A tryptophan on a loop of the head-to-tail stopper from Nocardia is the landmark of this binding site. In the starting model, a nanobody surrounds it with side chains from both its framework and its binding loops, the CDRs. All structures and outcomes here are computed predictions, and none has been measured.

The target: MSVAVTRHRGGGFDDDGNPVPWVDTPLTAKTVAPGANPGNVDRGRNGQRVEKSVYFEPAVDLTGADELTIDNERYVIAVEQWPSPWSSRTATVALCSRGEG

The starting nanobody: QVQLQESGGGLVQPGGSLRLSCAASGFISPASELSWVRQAPGEGREWVSSILPIFGLTYYADSVKGRFTIARDNVKNTLYLLMDSLKSDDTAVYYCARYDRASRELSWGQGTQVTVSS

Predicted structure:
């Protein structure tokens, strides 16, 4: 049920023009599903096709600037937060796409 | 729109079992939390159990854990609550609820009465 993923945070350059190194952090996803949510195909970053949806319960620290590795494949992500109405529980959902394009 | 209709309530003796059903019409999104919520006479509504459909993740209030089981039939678009070892304190109107956690929309059924009495 649980799936190991790696969060990659960093990249780009700081104000002095120096590259910001990527930092890798292990995360455990509750589940990974192929594609987007049913009925919402191709709803990734900038409308890119979503190849996988990664679900975290409880929520984790992720932003749209992070990237994930799942099964040795690296993805760019769009991030949603899904709060429960009955408790403080929130799920984090990463909509994973290839970054080509 | 999502419309919800409960059924399966009735009169049962303590220690008995009952299965509630909630037929849904309309689209249940992956962001949905499907829930059973009950209201005893003279009391506020009490959350009982939830399922997150895309993952099959289930949650229970402490008062029912180990006795109640929530389940969903995705093909029939039907939510179930299997209630075992029923107690008088379980007497309530049981409501089916659907909350879309992305859009924050909440829908309720009309409720079904469960009465546990010797």
């Amino acid at each position: 049920m649980s799936v190991a993923v790696t969060r990659h945070r960093g990249g780009g350059f700081d104000d002095d023009g120096n590259p910001v190194p990527w930092v890798d952090t292990p995360l455990t996803a509750k589940t990974v599903a192929p594609g987007a949510n049913p009925g919402n195909v191709d709803r990734g970053r900038n409308g890119q096709r979503v190849e996988k949806s990664v679900y975290f319960e409880p929520a984790v620290d992720l932003t749209g600037a992070d990237e994930l590795t799942i099964d040795n494949e690296r993805y760019v992500i769009a991030v949603e937060q899904w709060p429960s109405p009955w408790s403080s529980r929130t799920a984090t959902v990463a909509l994973c796409s290839r970054g080509e394009g | 729109q999502v419309q919800l209709q409960e059924s399966g309530g009735g009169l049962v003796q303590p220690g008995g079992s009952l299965r509630l059903s909630c037929a849904a019409s309309g689209f249940i999104s992956p962001a949905s939390e499907l829930s059973w919520v009950r209201q005893a006479p003279g009391e506020g509504r009490e959350w009982v159990s939830s399922i997150l459909p895309i993952f099959g993740l289930t949650y229970y209030a402490d008062s029912v854990k180990g006795r109640f089981t929530i389940a969903r039939d995705n093909v029939k678009n039907t939510l179930y609550l299997l209630m075992d070892s029923l107690k008088s304190d379980d007497t309530a109107v049981y409501y089916c609820a659907r909350y879309d956690r992305a859009s924050r929309e909440l829908s309720w059924g009309q409720g079904t009465q469960v009465t546990v009495s010797s």

That tryptophan is the target's W86. Nearby lie the target's W82, S84 and R89, and the site extends across strands carrying K30, T31 and Y55. Nanobody positions are numbered sequentially, not by an antibody scheme. Each candidate makes one or two swaps in the parent, the best nanobody so far.

Q: The first candidate swaps S to H at position 50, where the CDR2 serine grazes the target's W86. Briefly, what does that do to binding?

A: Next to nothing in the prediction, so the parent stays. The histidine only brushes the target's S84 and W86. The binder's E33 trades its bonds to the target's S84 and R89 for a hydrogen bond to W86, so gains and losses may cancel.

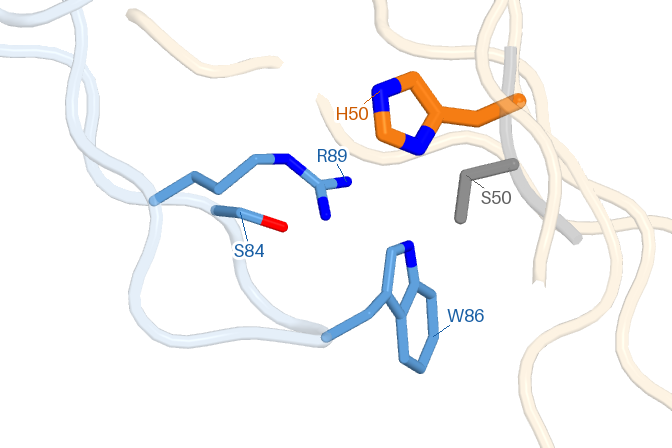
S to H at position 50, with the old side chain gray, the new one orange, and the target's S84, W86 and R89 blue. Dashes in these pictures mark polar contacts in a single prediction; the text counts only contacts that most of the models share.

Q: In CDR1, E33 hydrogen-bonds to the target's S84, rests on W86 and forms a salt bridge with R89. In CDR2, L57 lies against the target's K30 and E57. Does swapping E to H at position 33 and L to E at position 57 strengthen binding?

A: No, predicted binding gets far weaker, and the nanobody cannot be placed reliably. Losing the salt bridge could be responsible, as could putting an acid beside the target's E57.

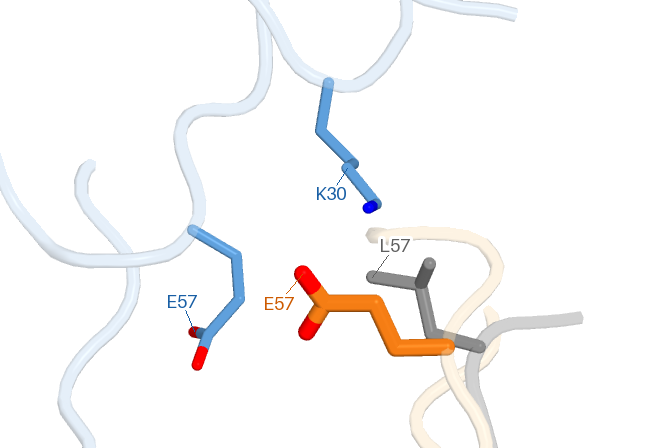
L to E at position 57, laid onto the parent's pose beside the target's K30 and E57.

Q: Suppose the only swap is E to V at position 33, the partner of the target's S84, W86 and R89. Does the binder become less sticky?

A: Yes, it is predicted to be far less sticky, with no trustworthy bound arrangement. Valine has neither a charge nor a hydrogen-bonding side chain, which suggests that the glutamate's polar contacts anchor this loop of the target.

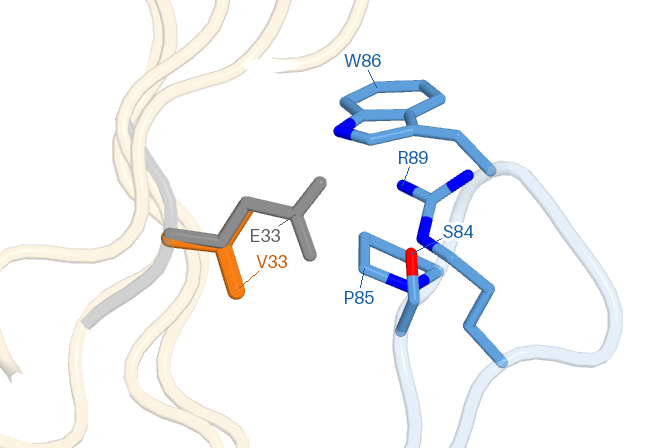
E to V at position 33, laid onto the parent's pose near the target's S84, W86 and R89.

Q: Next come E to S at position 33 and R to K at position 104. The glutamate holds the same target loop, while the CDR3 arginine leans on the target's P83. Is binding better, or not?

A: Not better. It is computed to be far worse, again without a dependable pose. Serine is probably too short, and lacks the charge, to pair with the target's R89, though the lysine may share the blame.

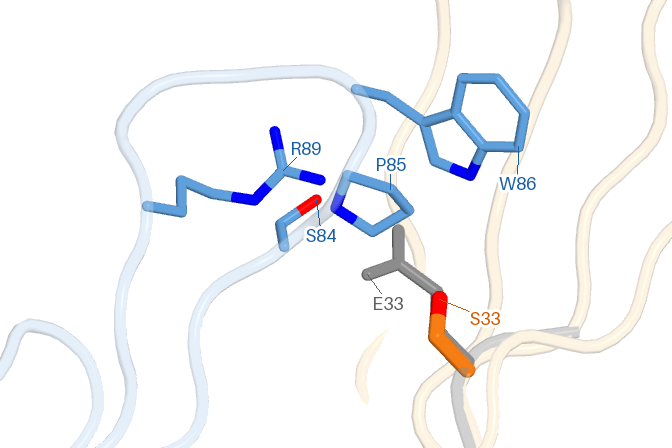
E to S at position 33, overlaid on the parent's pose with the target's S84, W86 and R89.

Q: At the base of CDR3, A97 makes only glancing contact with the target's W86. Plainly, does A to G at position 97 help or harm?

A: It helps predicted binding greatly, and this candidate becomes the parent. Glycine still only skims W86, but the binder's W47, L52 and F55 gain contacts with the target's S87, Y55 and S53 respectively, while hydrogen bonds to W86 and the W82 backbone disappear. Removing a methyl group may let the surfaces settle together differently.

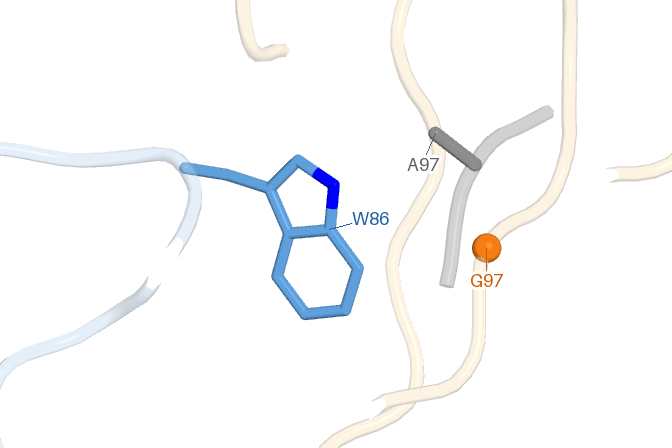
A to G at position 97, next to the target's W86.

Q: The binder's R101 now rests on the target's W82 and hydrogen-bonds to the P83 backbone, and E33 still meets the target's S84, W86 and R89. True or false: E to T at position 33 with R to W at position 101 would outperform the parent?

A: False, it is expected to underperform badly. Threonine keeps contact with the target's W86, and tryptophan with W82, but the polar bonds at both positions vanish. The missing acid is the likelier cause, although the tryptophan is not tested alone.

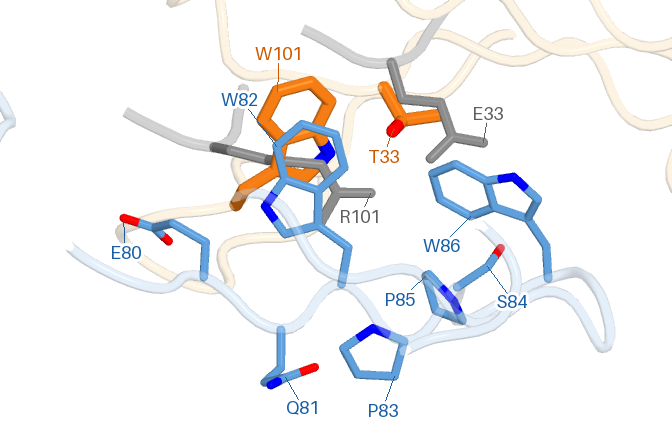
R to W at position 101 and E to T at position 33, along the target's stretch from E80 to W86.

Q: The parent's L57 sits against the target's K30, T31 and Y55. In short, what does L to E at position 57 do by itself?

A: It severely impairs modelled binding, leaving no convincing pose. A nearby lysine might seem to invite an acid, but the leucine probably covers that lysine's hydrocarbon stem and the tyrosine ring, where a charge is costly to bury.

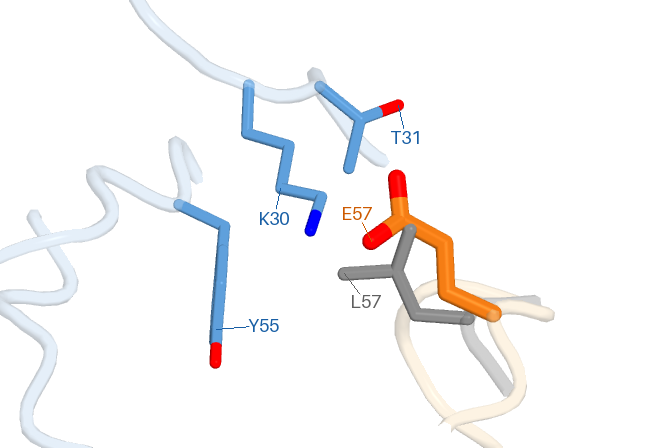
L to E at position 57, superimposed on the parent's pose by the target's K30, T31 and Y55.

Q: L106 in CDR3 is among the side chains enclosing the target's W86. Does L to T at position 106 strengthen binding?

A: No, predicted binding stays about the same, and the parent keeps its leucine. Threonine makes no lasting contact with the target, so this part of the enclosure seems dispensable.

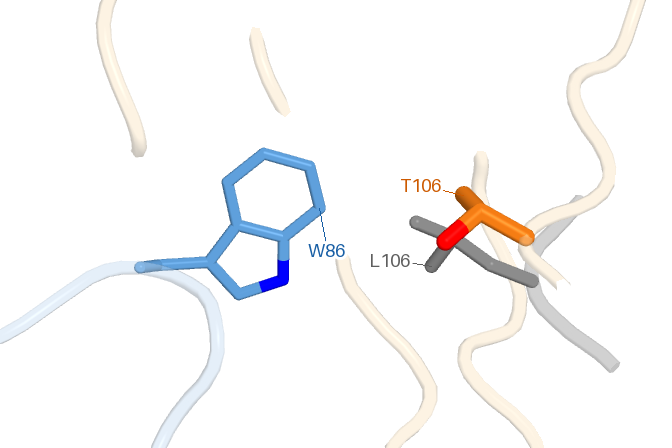
L to T at position 106, with the target's W86.

Q: Back to the binder's R101, which touches the target's W82 and bonds to the P83 backbone. With R to F at position 101, does the binder become less sticky?

A: No, it becomes stickier in the model, and the swap is carried forward. Phenylalanine gives up the hydrogen bond and lies along the target's W82, P83, S84 and P85. A flat ring plausibly suits this surface of tryptophan and prolines better than a flexible, charged chain.

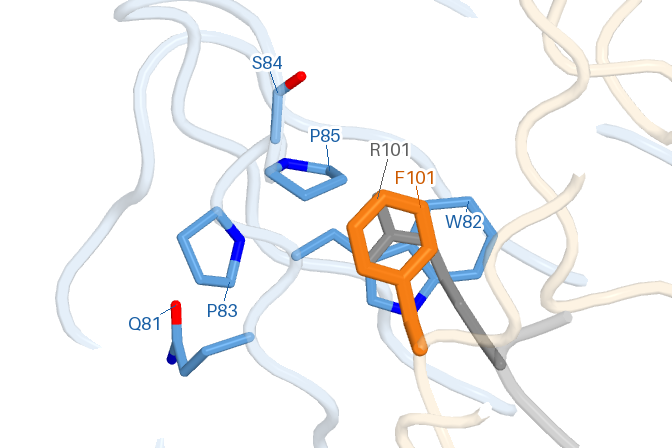
R to F at position 101, beside the target's W82, P83, S84 and P85.

Q: Another phenylalanine goes where the binder's leucine meets the target's K30, T31 and Y55. Is binding better after L to F at position 57, or not?

A: No, it is predicted to be worse, so leucine stays. The ring touches the same residues, and the contacts do not explain the drop. Shape may matter here as well as hydrophobicity.

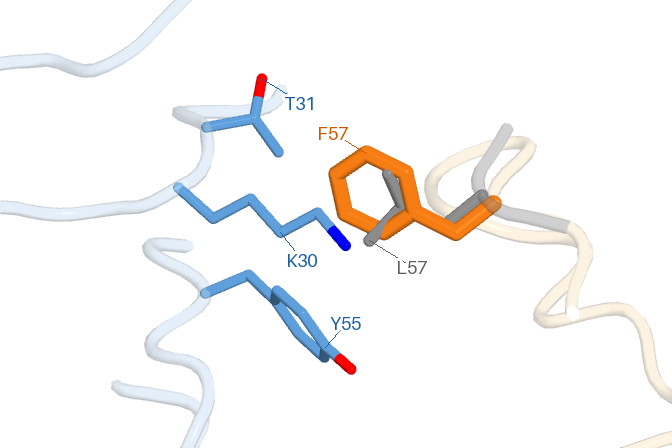
L to F at position 57, with the target's K30, T31 and Y55.

Q: F27 in CDR1 lies against the target's G39. Put plainly, does F to Y at position 27 help or harm?

A: Neither, really, according to the prediction, and the parent is unchanged. Tyrosine just grazes G39, and its added hydroxyl appears to find no useful partner.

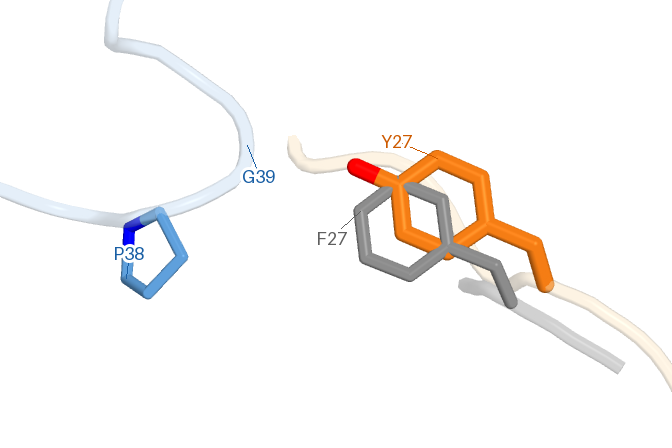
F to Y at position 27, near the target's P38 and G39.

Q: The binder's E33 engages the target's S84, W86 and R89, while its F101 spans the target's W82 to P85. True or false: E to D at position 33 with F to H at position 101 would beat the parent?

A: False, the two are predicted to tie, and the parent stays. Aspartate retains only the salt bridge to R89, and histidine only the contact with W82. That hints that the charge pair and a ring against W82 are what count.

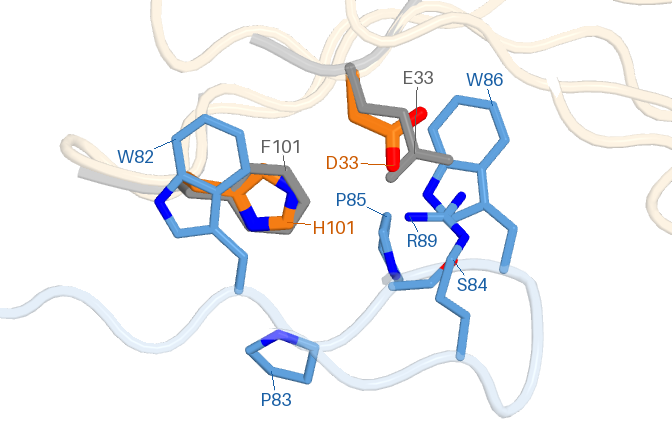
E to D at position 33 and F to H at position 101, with the target's W82 through W86 and R89.

Q: I54 in CDR2 lightly brushes the target's A33, N37, N40, S53 and W82, and A102 in CDR3 has no consistent partner. Briefly, how do I to L at position 54 and A to R at position 102 affect binding?

A: They improve it in the model, and both enter the parent. Leucine settles on the target's A33, while arginine forms salt bridges with the target's D42 and E80. Reaching that acidic pair is an appealing explanation, but neither swap is tested alone.

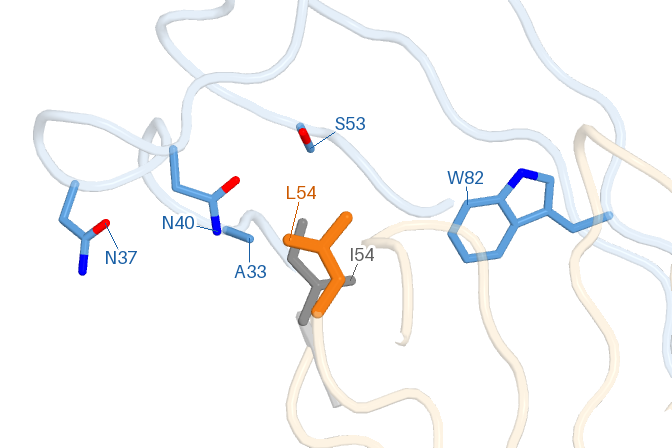
I to L at position 54, among the target's A33, N37, N40, S53 and W82.

Q: The binder's S50 skims the target's W86 and R89. Its Y59 hydrogen-bonds to the target's Y55 and E57 and leans on E57 and R89. Does S to M at position 50 with Y to H at position 59 strengthen binding?

A: No, computed binding gets weaker, and neither is kept. Both new side chains touch the target's R89, and histidine still bonds to E57, but the bond to Y55 is gone. The shorter ring may not reach, or methionine may crowd R89.

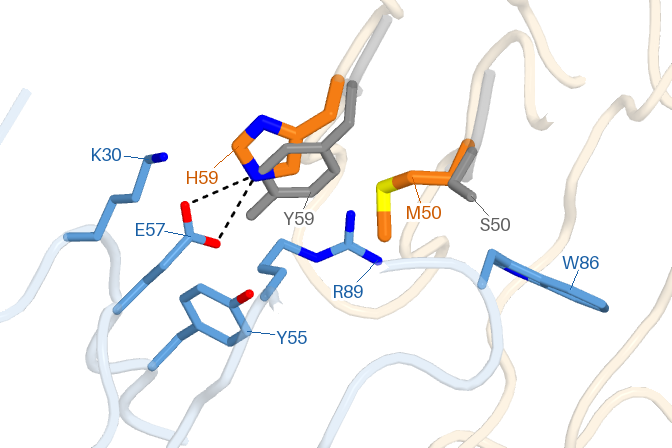
Y to H at position 59 and S to M at position 50, near the target's Y55, E57, W86 and R89.

Q: P30 in CDR1 now barely reaches the target's D42 and W82, while the binder's E33 holds the target's S84, W86 and R89. With P to V at position 30 and E to D at position 33, is the binder less sticky?

A: No, it is predicted to be about equally sticky, and the parent stands. Valine stays on the fringe. Aspartate keeps the salt bridge to the target's R89 and hydrogen-bonds to W86, again suggesting that either acid can serve.

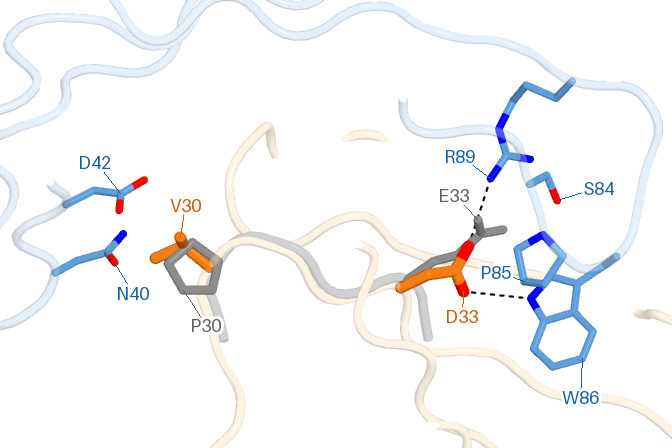
E to D at position 33 and P to V at position 30, with the target's N40, D42, S84, W86 and R89.

Q: The binder's L106 still rests on the target's W86. Is binding better after L to Q at position 106, or not?

A: Not better, but essentially unchanged in the prediction, so leucine remains. Glutamine leaves W86 and only brushes the target's P85. As with threonine, the rest of the enclosure probably suffices.

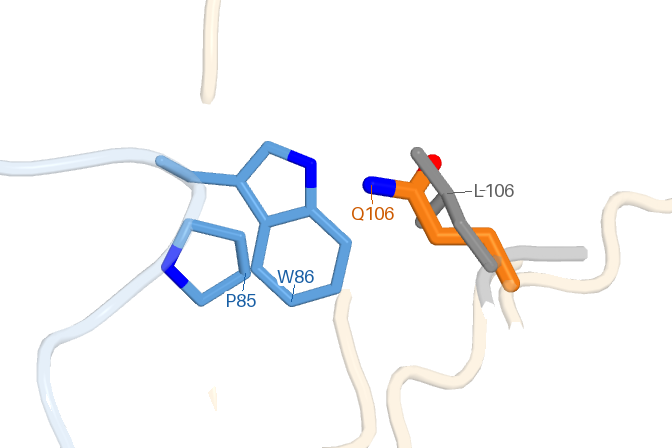
L to Q at position 106, beside the target's P85 and W86.

Q: The parent's F101 lies on the target's W82 and P83. In plain terms, does F to H at position 101 alone help or harm?

A: Neither, as modelled, and phenylalanine stays. Histidine touches only W82, and the binder's E33 loses contact with the target's S84 and W86 while keeping its salt bridge. A smaller ring seems to be enough.

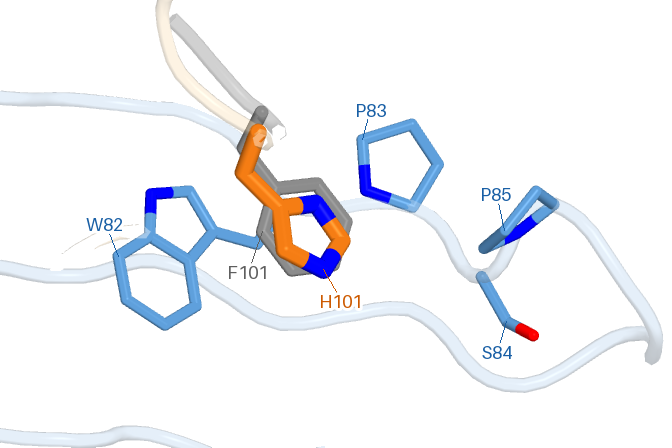
F to H at position 101, alongside the target's W82, P83, S84 and P85.

The best design overall carries A to G at position 97, R to F at position 101, I to L at position 54 and A to R at position 102. It is predicted to bind far better than the start, with a confidently modelled interface.

Its sequence: QVQLQESGGGLVQPGGSLRLSCAASGFISPASELSWVRQAPGEGREWVSSILPLFGLTYYADSVKGRFTIARDNVKNTLYLLMDSLKSDDTAVYYCGRYDFRSRELSWGQGTQVTVSS

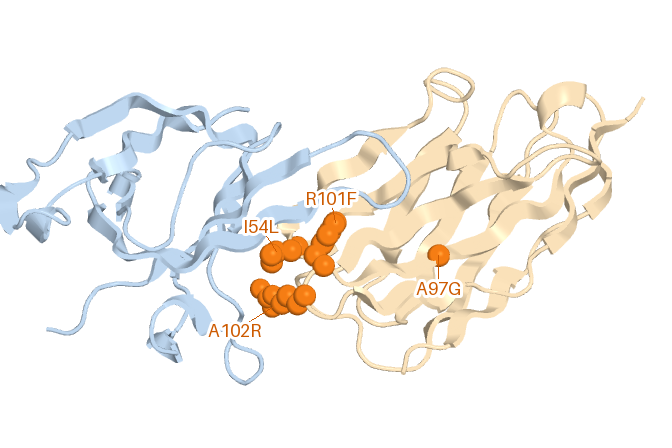
The whole final complex, with the target pale blue, the binder pale orange and the side chains that differ from the start as orange spheres.

The predictions favor a binder that cups the target's W86 with S35, V37, W47, Y99 and W108, with glycine preferred over alanine at nearby position 97. They also favor an acid at position 33 facing the target's R89. Glutamate or aspartate serves, whereas every candidate without one fares far worse.

Against the target's strands, the favored binder offers a hydrophobic CDR2 face of L52, L54, F55 and L57, with Y59 supplying hydrogen bonds. A compact ring at position 101, phenylalanine or histidine, suits the target's W82. Arginine at position 102 complements the target's D42 and E80, though its predicted benefit is seen only together with leucine at position 54.

Binder positions 27, 30 and 106 tolerate the swaps tried. The predictions argue against removing the acid at position 33, putting glutamate or phenylalanine at position 57, and pairing methionine at position 50 with histidine at position 59.